The target is the methylated-DNA-[protein]-cysteine S-methyltransferase DNA binding domain-containing protein from Actinomycetota.

Target sequence: MTLTGSRLSAERSNVSDRSGLTSFEVDVAAVLDQLREGEVVTYGEVAAEAGHPGAARAVGSLLSRLPDAGFCWWRVVTATGRLAPDCEQEQAERLRAEGVEVVDGRVRGLSRYA

Starting antibody Fv, with heavy (HC) and light (LC) chains each numbered sequentially: VH: QVQLQESGPGLVAPSQSLSITCTVSGFSLTDYDVNWVRQPPGKGLEWLGMIEEDGDTYYNSALKSRLSISKDNSKSQVFLKMNSLHTDDTARYYCAREIFGRFLYWGQGTTVTVSS VL: DIVLTQSPASLSASVGETVTITCRASGNLNGNVAWYQQKQGKSPQLLVYYASFLDDGVPSRFSGSGSGTQYSLKINSLQPDDFGSYYCQHVNTTVTFGGGTKLEIK

Computed backbone of the complex, before any changes:
């Protein structure tokens, strides 16, 4: 059952191996694992909560590099709500499935962070 | 298509101020960070500073007392100002669009010569 | 502030040789390292990001590696088009470039 089984096994919910992560990557993963369905955070917020304030760019680079490591990468956006450029369509689909409104590549209601 | 173009004064006297404009097209300044990088003749790249999509700025610590970066989102322009010029500030000045530490799109750069 | 020390500052090599350029850091970079190529008179071009990932269209003879405080760019089977300068870069709150390596092809 390659078509249906491949789609199920290709979903990022069935997390691939996290062995070999750096300490920074482990710290970021711990933060992301605390996020619940429908919660959206910024790269800067993830970095600060992981104990690496100012490392928003490193978080973004990590998530764009390791989308298959089982992170809930789709729950992370820029400070203005912009979606990840490499995965915009998939990210929007996942966020909408969690009840998050996405319009023109941006999460609506970013003010809910305040 | 993404383009950045720097426009500057060419020749400036020491102790005066430098103003360079980066005009962008093919993307919105509310969506991407823009960085400033310079390169003295025959030397390496030196990062000067940046402005994030939300307007926050960060600067090279060695130069920050002389630097100011600002932008006008509606005009698609980013501005670099540097005060108290020295001859050592002679360089080619670039602006570059960034995503997550990747400076993929650069302007052609503009040469500024600081000389009496 | 993180300091990047790039070596060698310059090197000459023949077409077909393999070269390695190194970038050492004063602190842990957490893999957030990029490599740029700059040909004379041109703007820098991204080759590698996050230590080891090739940007789209970069030939596979380029490879990046490293962790912690030491990173490398390797160019296999050097071609005439590879002449130019190479810079490592680290990004955190601020950005640092290495001093550069000038590669001359014999």
């Amino acid at each position: 059952m390659t078509l249906t089984g491949s789609r199920l096994s290709a979903e990022r919910s069935n997390v691939s191996d996290r062995s070999g992560l750096t300490s920074f990557e482990v710290d970021v993963a711990a933060v992301l694992d605390q996020l619940r369905e429908g919660e959206v955070v910024t790269y800067g917020e993830v970095a600060a909560e992981a104990g690496h304030p100012g490392a928003a760019r490193a978080v973004g680079s990590l998530l764009s590099r390791l989308p298959d490591a089982g992170f809930c990468w789709w729950r992370v956006v820029t400070a203005t709500g912009r979606l990840a450029p490499d995965c915009e369509q998939e990210q929007a689909e996942r966020l909408r499935a969690e009840g998050v409104e996405v319009v023109d590549g941006r999460v609506r209601g970013l003010s809910r962070y305040a | 298509q993404v383009q950045l173009q720097e426009s500057g004064p060419g020749l400036v006297a020491p102790s005066q101020s430098l103003s360079i404009t980066c005009t962008v097209s093919g993307f919105s300044l509310t969506d991407y960070d823009v960085n400033w990088v310079r390169q003295p003749p025959g030397k390496g790249l030196e990062w000067l500073g940046m402005i994030e999509e939300d307007g926050d700025t960060y600067y090279n610590s060695a130069l920050k007392s002389r630097l100011s970066i600002s932008k006008d989102n509606s005009k698609s322009q980013v501005f670099l100002k540097m005060n108290s010029l020295h001859t050592d500030d002679t360089a080619r000045y670039y602006c570059a669009r960034e995503i997550f530490g990747r400076f993929l799109y650069w302007g052609q750069g503009t040469t500024v010569t600081v000389s009496s | 502030d993180i300091v990047l020390t790039q070596s060698p500052a310059s090197l000459s090599a023949s077409v077909g040789e393999t070269v390695t350029i190194t970038c050492r850091a004063s602190g842990n970079l957490n893999g957030n390292v990029a490599w740029y190529q700059q040909k004379q008179g041109k703007s820098p071009q991204l080759l590698v990001y996050y230590a080891s990932f090739l940007d789209d269209g970069v030939p596979s003879r380029f490879s990046g590696s490293g962790s912690g405080t030491q990173y490398s760019l390797k160019i296999n089977s050097l071609q005439p088009d590879d002449f130019g300068s190479y810079y490592c870069q680290h990004v955190n709150t601020t950005v640092t470039f290495g001093g550069g390596t000038k590669l001359e092809i014999k």

Every structure here is computed rather than measured, and every verdict on binding is a prediction drawn from a modeled interface.

## Mutant 1

In which direction do LC G31E and V91E push predicted binding? Upward.

LC G31 has no steady contact, whereas E31 hydrogen-bonds to target T22, despite the like charge of target E25 nearby. LC E91 keeps valine's packing against target R57 and adds a salt bridge. The pose shifts, and HC D33 also pairs with that arginine. Either swap could be responsible, and both enter the parent sequence, the best design so far.

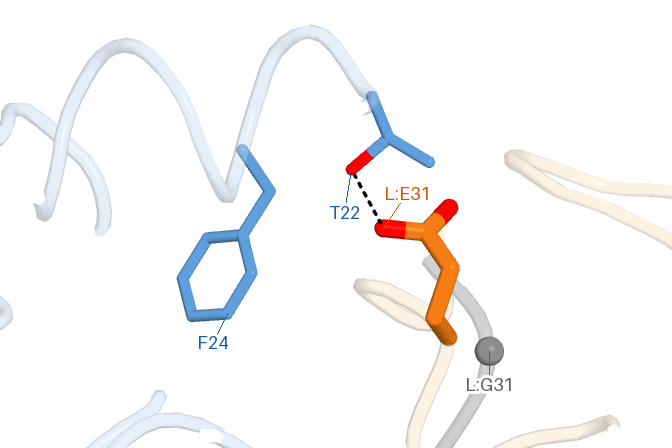
LC G31E near target T22 and F24, with the old side chain gray, the new one orange and target residues blue. Throughout, dashed lines are the polar contacts of just the one model drawn; the discussion ignores those that don't recur across predictions.

## Mutant 2

Are HC D31E, LC N30P and LC Y50R deleterious to predicted binding? Yes, severely.

In the parent, HC D31 forms a salt bridge with target R82, LC N30 touches target F24 and H52, and LC Y50 hydrogen-bonds to target E25. The mutant cannot be placed reliably, so its contacts are unknown. Proline may cost the hydrogen bond to H52, and arginine may pack less well than tyrosine.

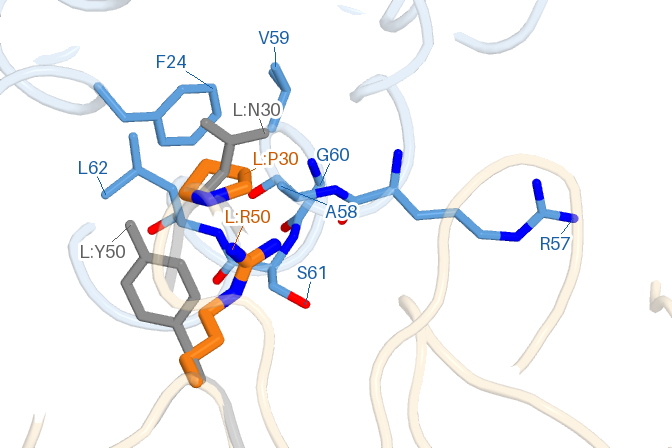
LC Y50R and N30P, laid onto the parent's pose, near target F24, S61 and L62.

## Mutant 3

Would the LC E31H and N32D mutant bind more weakly than the parent, or more strongly? Much more weakly, the model predicts.

These swaps replace the hydrogen-bond partners of target T22 and S61, respectively. No dependable pose emerges, so disruption of those bonds is only a guess.

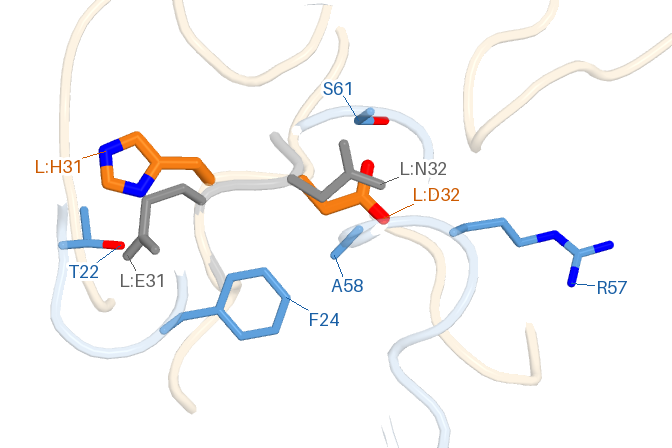
LC N32D and E31H near target T22, A58 and S61.

## Mutant 4

Which way do HC F100R, LC N30D and LC N32V move predicted binding? Far downward.

HC F100 lies against target Y43, G60, S61 and S64, a surface that plausibly prefers a ring to a flexible cation. The LC swaps also alter the partners of target H52 and S61. With the pose uncertain, the three effects cannot be separated.

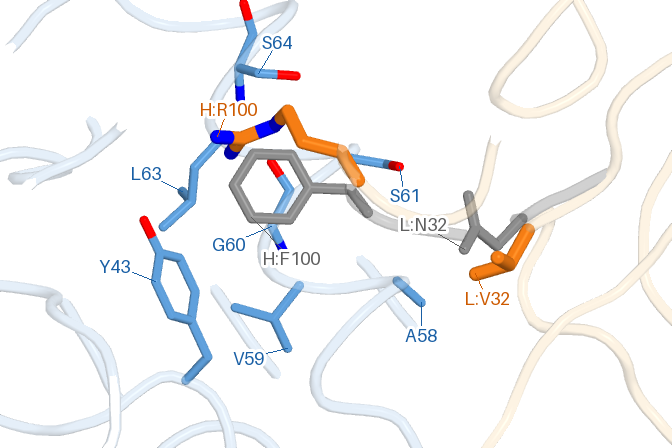
HC F100R and LC N32V, laid onto the parent's pose, near target Y43, A58 and S61.

## Mutant 5

Do LC F53S and N92F harm predicted binding? Yes, they do.

LC F53 rests on target R65, a contact the small serine loses. LC N92 only grazes the target, while F92 reaches target F24, A55 and A58. The pose shifts, and HC F100 loses its packing on target S61. The losses apparently outweigh the new hydrophobic contacts, and the parent stays.

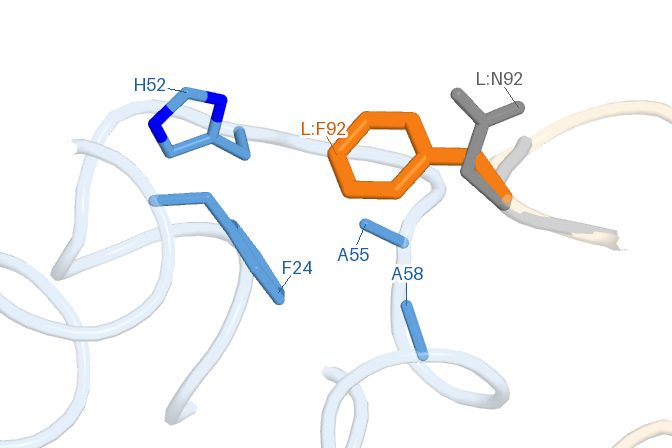
LC N92F near target F24, H52, A55 and A58, with the old binder laid onto the new pose.

## Mutant 6

Is weaker or stronger binding expected from LC N30M with E31H? Far weaker.

The parent's hydrogen bonds to target H52 and T22 come from these positions, and methionine is a poor hydrogen-bond partner. The model finds no convincing pose. E31H has now appeared in two losing mutants, though never alone.

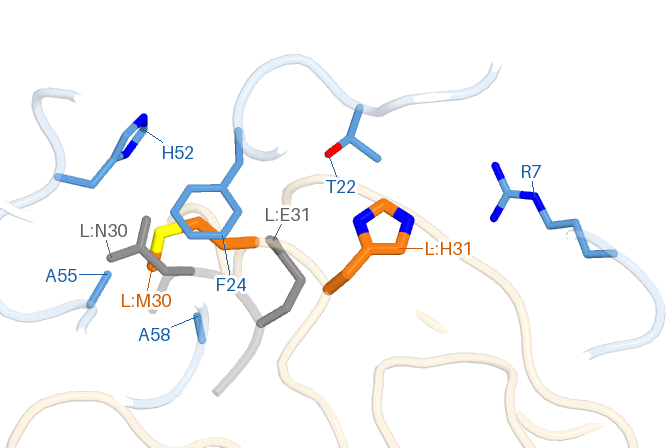
LC N30M and E31H near target T22, F24 and H52.

## Mutant 7

In which direction do HC Y32R, LC N32E and LC E91A push predicted binding? Upward.

LC E32 keeps asparagine's contacts with target A58 and S61 and extends to target R57. LC A91 still touches that arginine but gives up its salt bridge, and the bridges from HC D33 and E52 go too. HC R32 only brushes target P85, where tyrosine packed, while HC F100 picks up that contact.

The contacts do not fully explain the gain, but they suggest that R57 does not need so many acidic partners. All three swaps are carried forward.

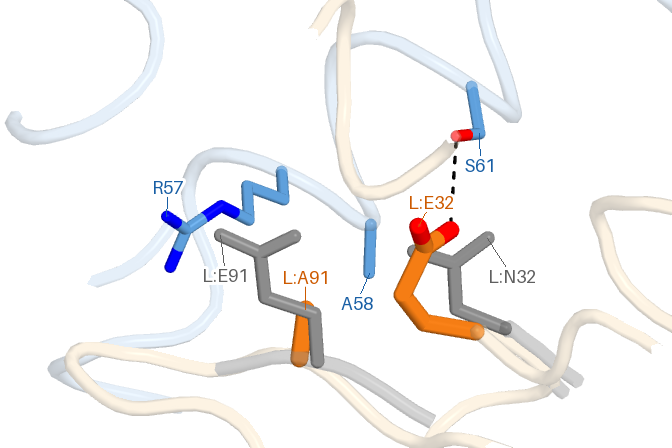
LC N32E and E91A near target R57, A58 and S61.

## Mutant 8

Are HC R32Y, HC F100W and LC T93V deleterious in the model? Yes, strongly.

The swaps restore the tyrosine near target P85, enlarge the ring on target Y43 and G60, and remove a hydroxyl where the LC backbone bonds to target G54. No reliable pose results, and the old contacts point to no single cause.

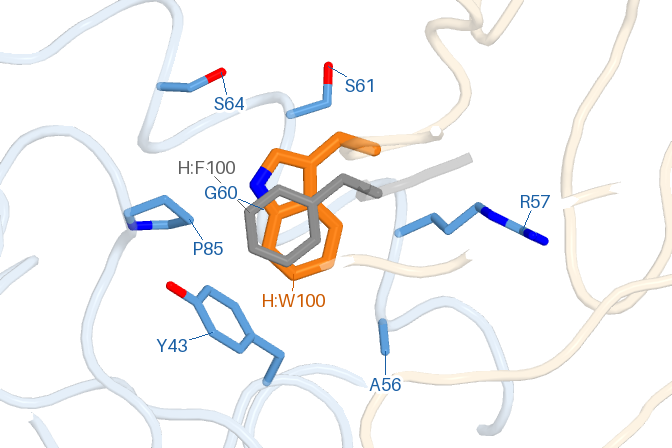
HC F100W near target Y43, G60, S61 and P85.

## Mutant 9

Would HC E98R with LC N30D, A91L and N92E bind more weakly or more strongly? Much more weakly, by prediction.

HC E98 forms a salt bridge with target R57, so the swap probably turns attraction into repulsion. LC A91 and N92 also contact that arginine, and LC N30 bonds to target H52. Without a trustworthy pose, charge reversal is only a likely suspect.

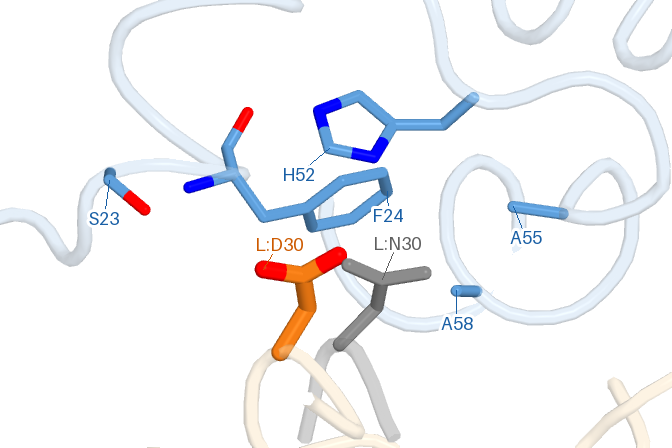
LC N30D, laid onto the parent's pose, near target F24 and H52.

## Mutant 10

Where do HC E98R and F100M, together with LC E32Y and A91Y, send predicted binding? Steeply downward.

Target R57 loses its salt-bridge partner, and two tyrosines may crowd it. Methionine also removes the ring lying on target Y43 and G60. These are inferences from the parent, since the mutant's placement is unresolved.

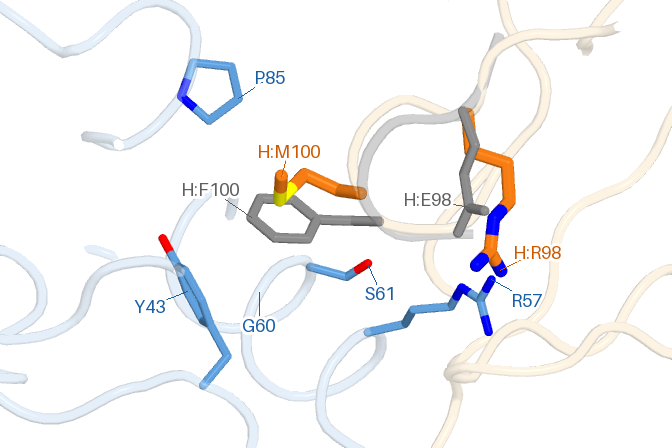
HC F100M and E98R, laid onto the parent's pose, near target Y43, R57 and G60.

## Mutant 11

Do LC N30V, E32T and Y50Q damage predicted binding? Yes, badly.

The original side chains hydrogen-bond to target H52, S61 and E25, respectively. Valine cannot make such a bond, threonine may be too short, and glutamine lacks the ring that covers target S61 and L62. The model settles on no clear pose.

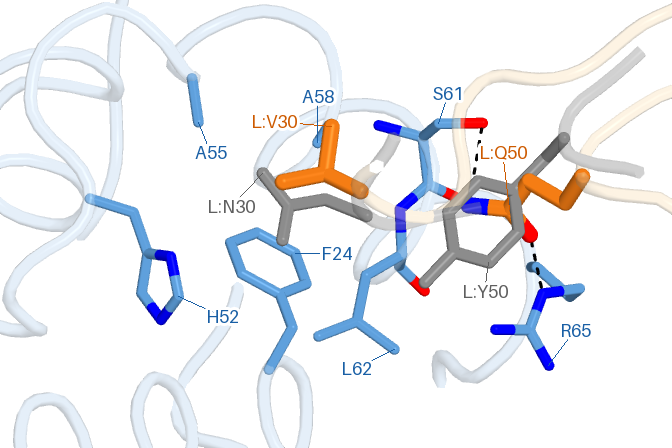
LC Y50Q and N30V near target F24, H52, S61 and L62.

## Mutant 12

Should HC F100W with LC N30Y bind more weakly than the parent, or more strongly? Far more weakly, the model suggests.

Both swaps add bulk, one against target Y43 and G60, the other against target F24 and H52. The parent's arrangement may not accommodate it, though no credible pose is available to check.

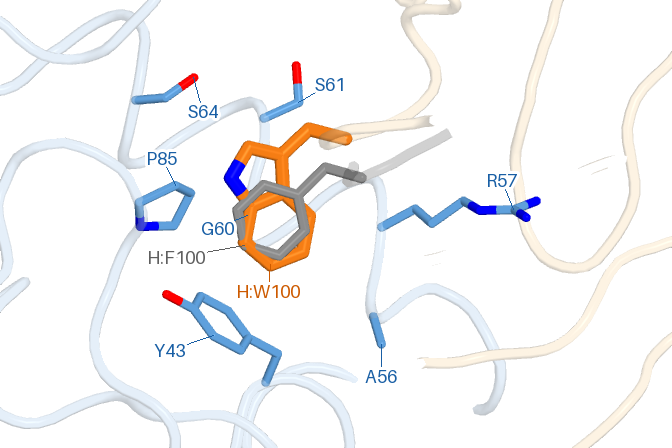
HC F100W near target Y43, R57, G60 and S61.

## Mutant 13

In which direction does HC F100W with LC N30Y, A51T and N92F push predicted binding? Upward.

The pose shifts. HC W100 keeps target Y43 and G60, leaves P85, and packs on R57 and S61. LC Y30 spans target T22, F24 and H52. LC F92 retains the backbone bond to target R57 and adds packing on F24, H52, A55 and A58. LC 51 makes no steady contact before or after.

Only A51T and N92F separate this from mutant 12, so one or both reverse the outcome. F92 is the likelier, perhaps seating the neighboring rings, although it was part of losing mutant 5. All four swaps join the parent.

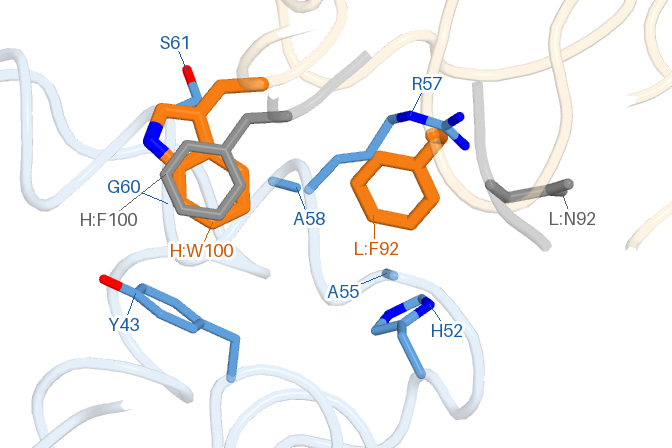
HC F100W and LC N92F near target Y43, H52, A55, R57 and A58.

## Mutant 14

Are LC E31Q and T93V deleterious to predicted binding? No, they are advantageous.

LC E31 has already lost its hydrogen bond to target T22, and glutamine keeps the packing without a negative charge near target E25. LC V93 retains threonine's contacts with target G54, A55 and R57, and may better suit the small glycine and alanine. HC E53 and Y58 gain contacts with target A79 and G54, respectively, while LC E32 loses a salt bridge to target R65. Both swaps are kept, with neither singled out.

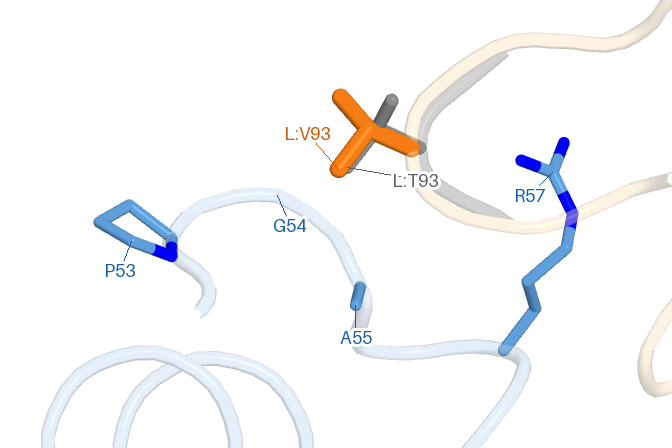
LC T93V near target G54, A55 and R57.

## Mutant 15

Would HC D31Y and G101V with LC Y30D and V95S bind more weakly or more strongly? Much more weakly, according to the model.

HC Y31 packs on target R82 and P85 but forfeits aspartate's salt bridges to R82 and R106. LC D30 keeps target T22 but loses F24 and H52. HC V101 presses on target R57, which glycine only skimmed, while LC S95 loses valine's faint contact there. The lost bridges and aromatic packing probably dominate.

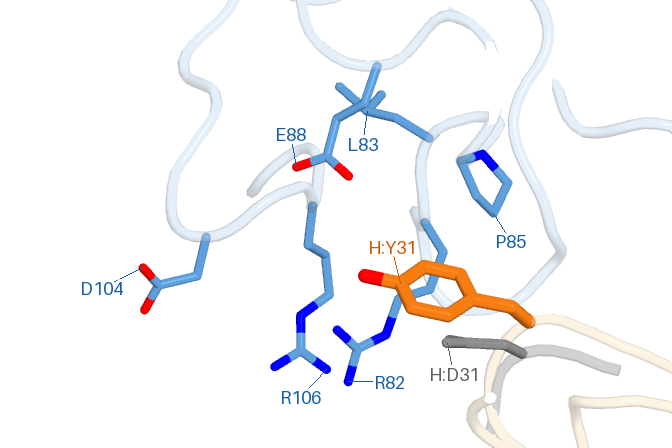
HC D31Y near target R82, P85 and R106.

## What the target wants

Mutant 14 is the best design overall, predicted to bind far better than the start. It carries HC Y32R and F100W, and LC N30Y, G31Q, N32E, A51T, V91A, N92F and T93V.

Final sequence: VH: QVQLQESGPGLVAPSQSLSITCTVSGFSLTDRDVNWVRQPPGKGLEWLGMIEEDGDTYYNSALKSRLSISKDNSKSQVFLKMNSLHTDDTARYYCAREIWGRFLYWGQGTTVTVSS VL: DIVLTQSPASLSASVGETVTITCRASGNLYQEVAWYQQKQGKSPQLLVYYTSFLDDGVPSRFSGSGSGTQYSLKINSLQPDDFGSYYCQHAFVTVTFGGGTKLEIK

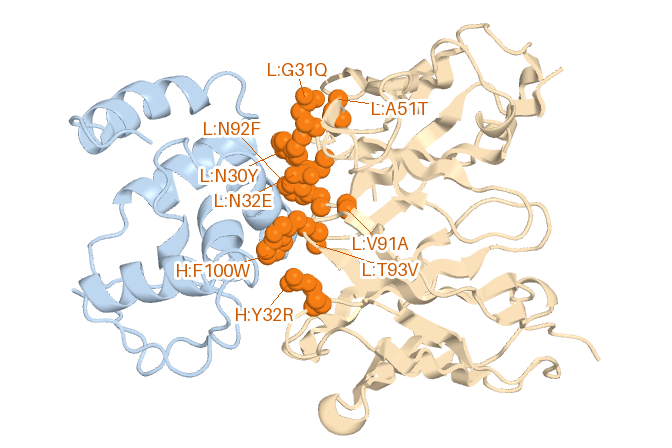
The final complex, with the target pale blue, the binder pale orange and side chains that differ from the start as orange spheres.

The predictions favor acids at HC 31, facing target R82 and R106, and at HC 98, facing target R57. They favor aromatic rings at HC 100, over target Y43 and G60, and at LC 30 and 92, around target F24 and H52. LC Y50 and F53 cover target R65, with Y50 also bonding to target E25. The supporting positions suit a neutral polar residue at LC 31, glutamate at LC 32 to bond with target S61, and small nonpolar residues at LC 91 and 93.

The predictions argue against arginine at HC 98, histidine at LC 31, aspartate at LC 30, and removing the rings at HC 100, LC 50 or LC 53. They also disfavor adding HC W100 and LC Y30 without LC T51 and F92. Every mutant combines swaps, so these preferences describe combinations more securely than individual residues.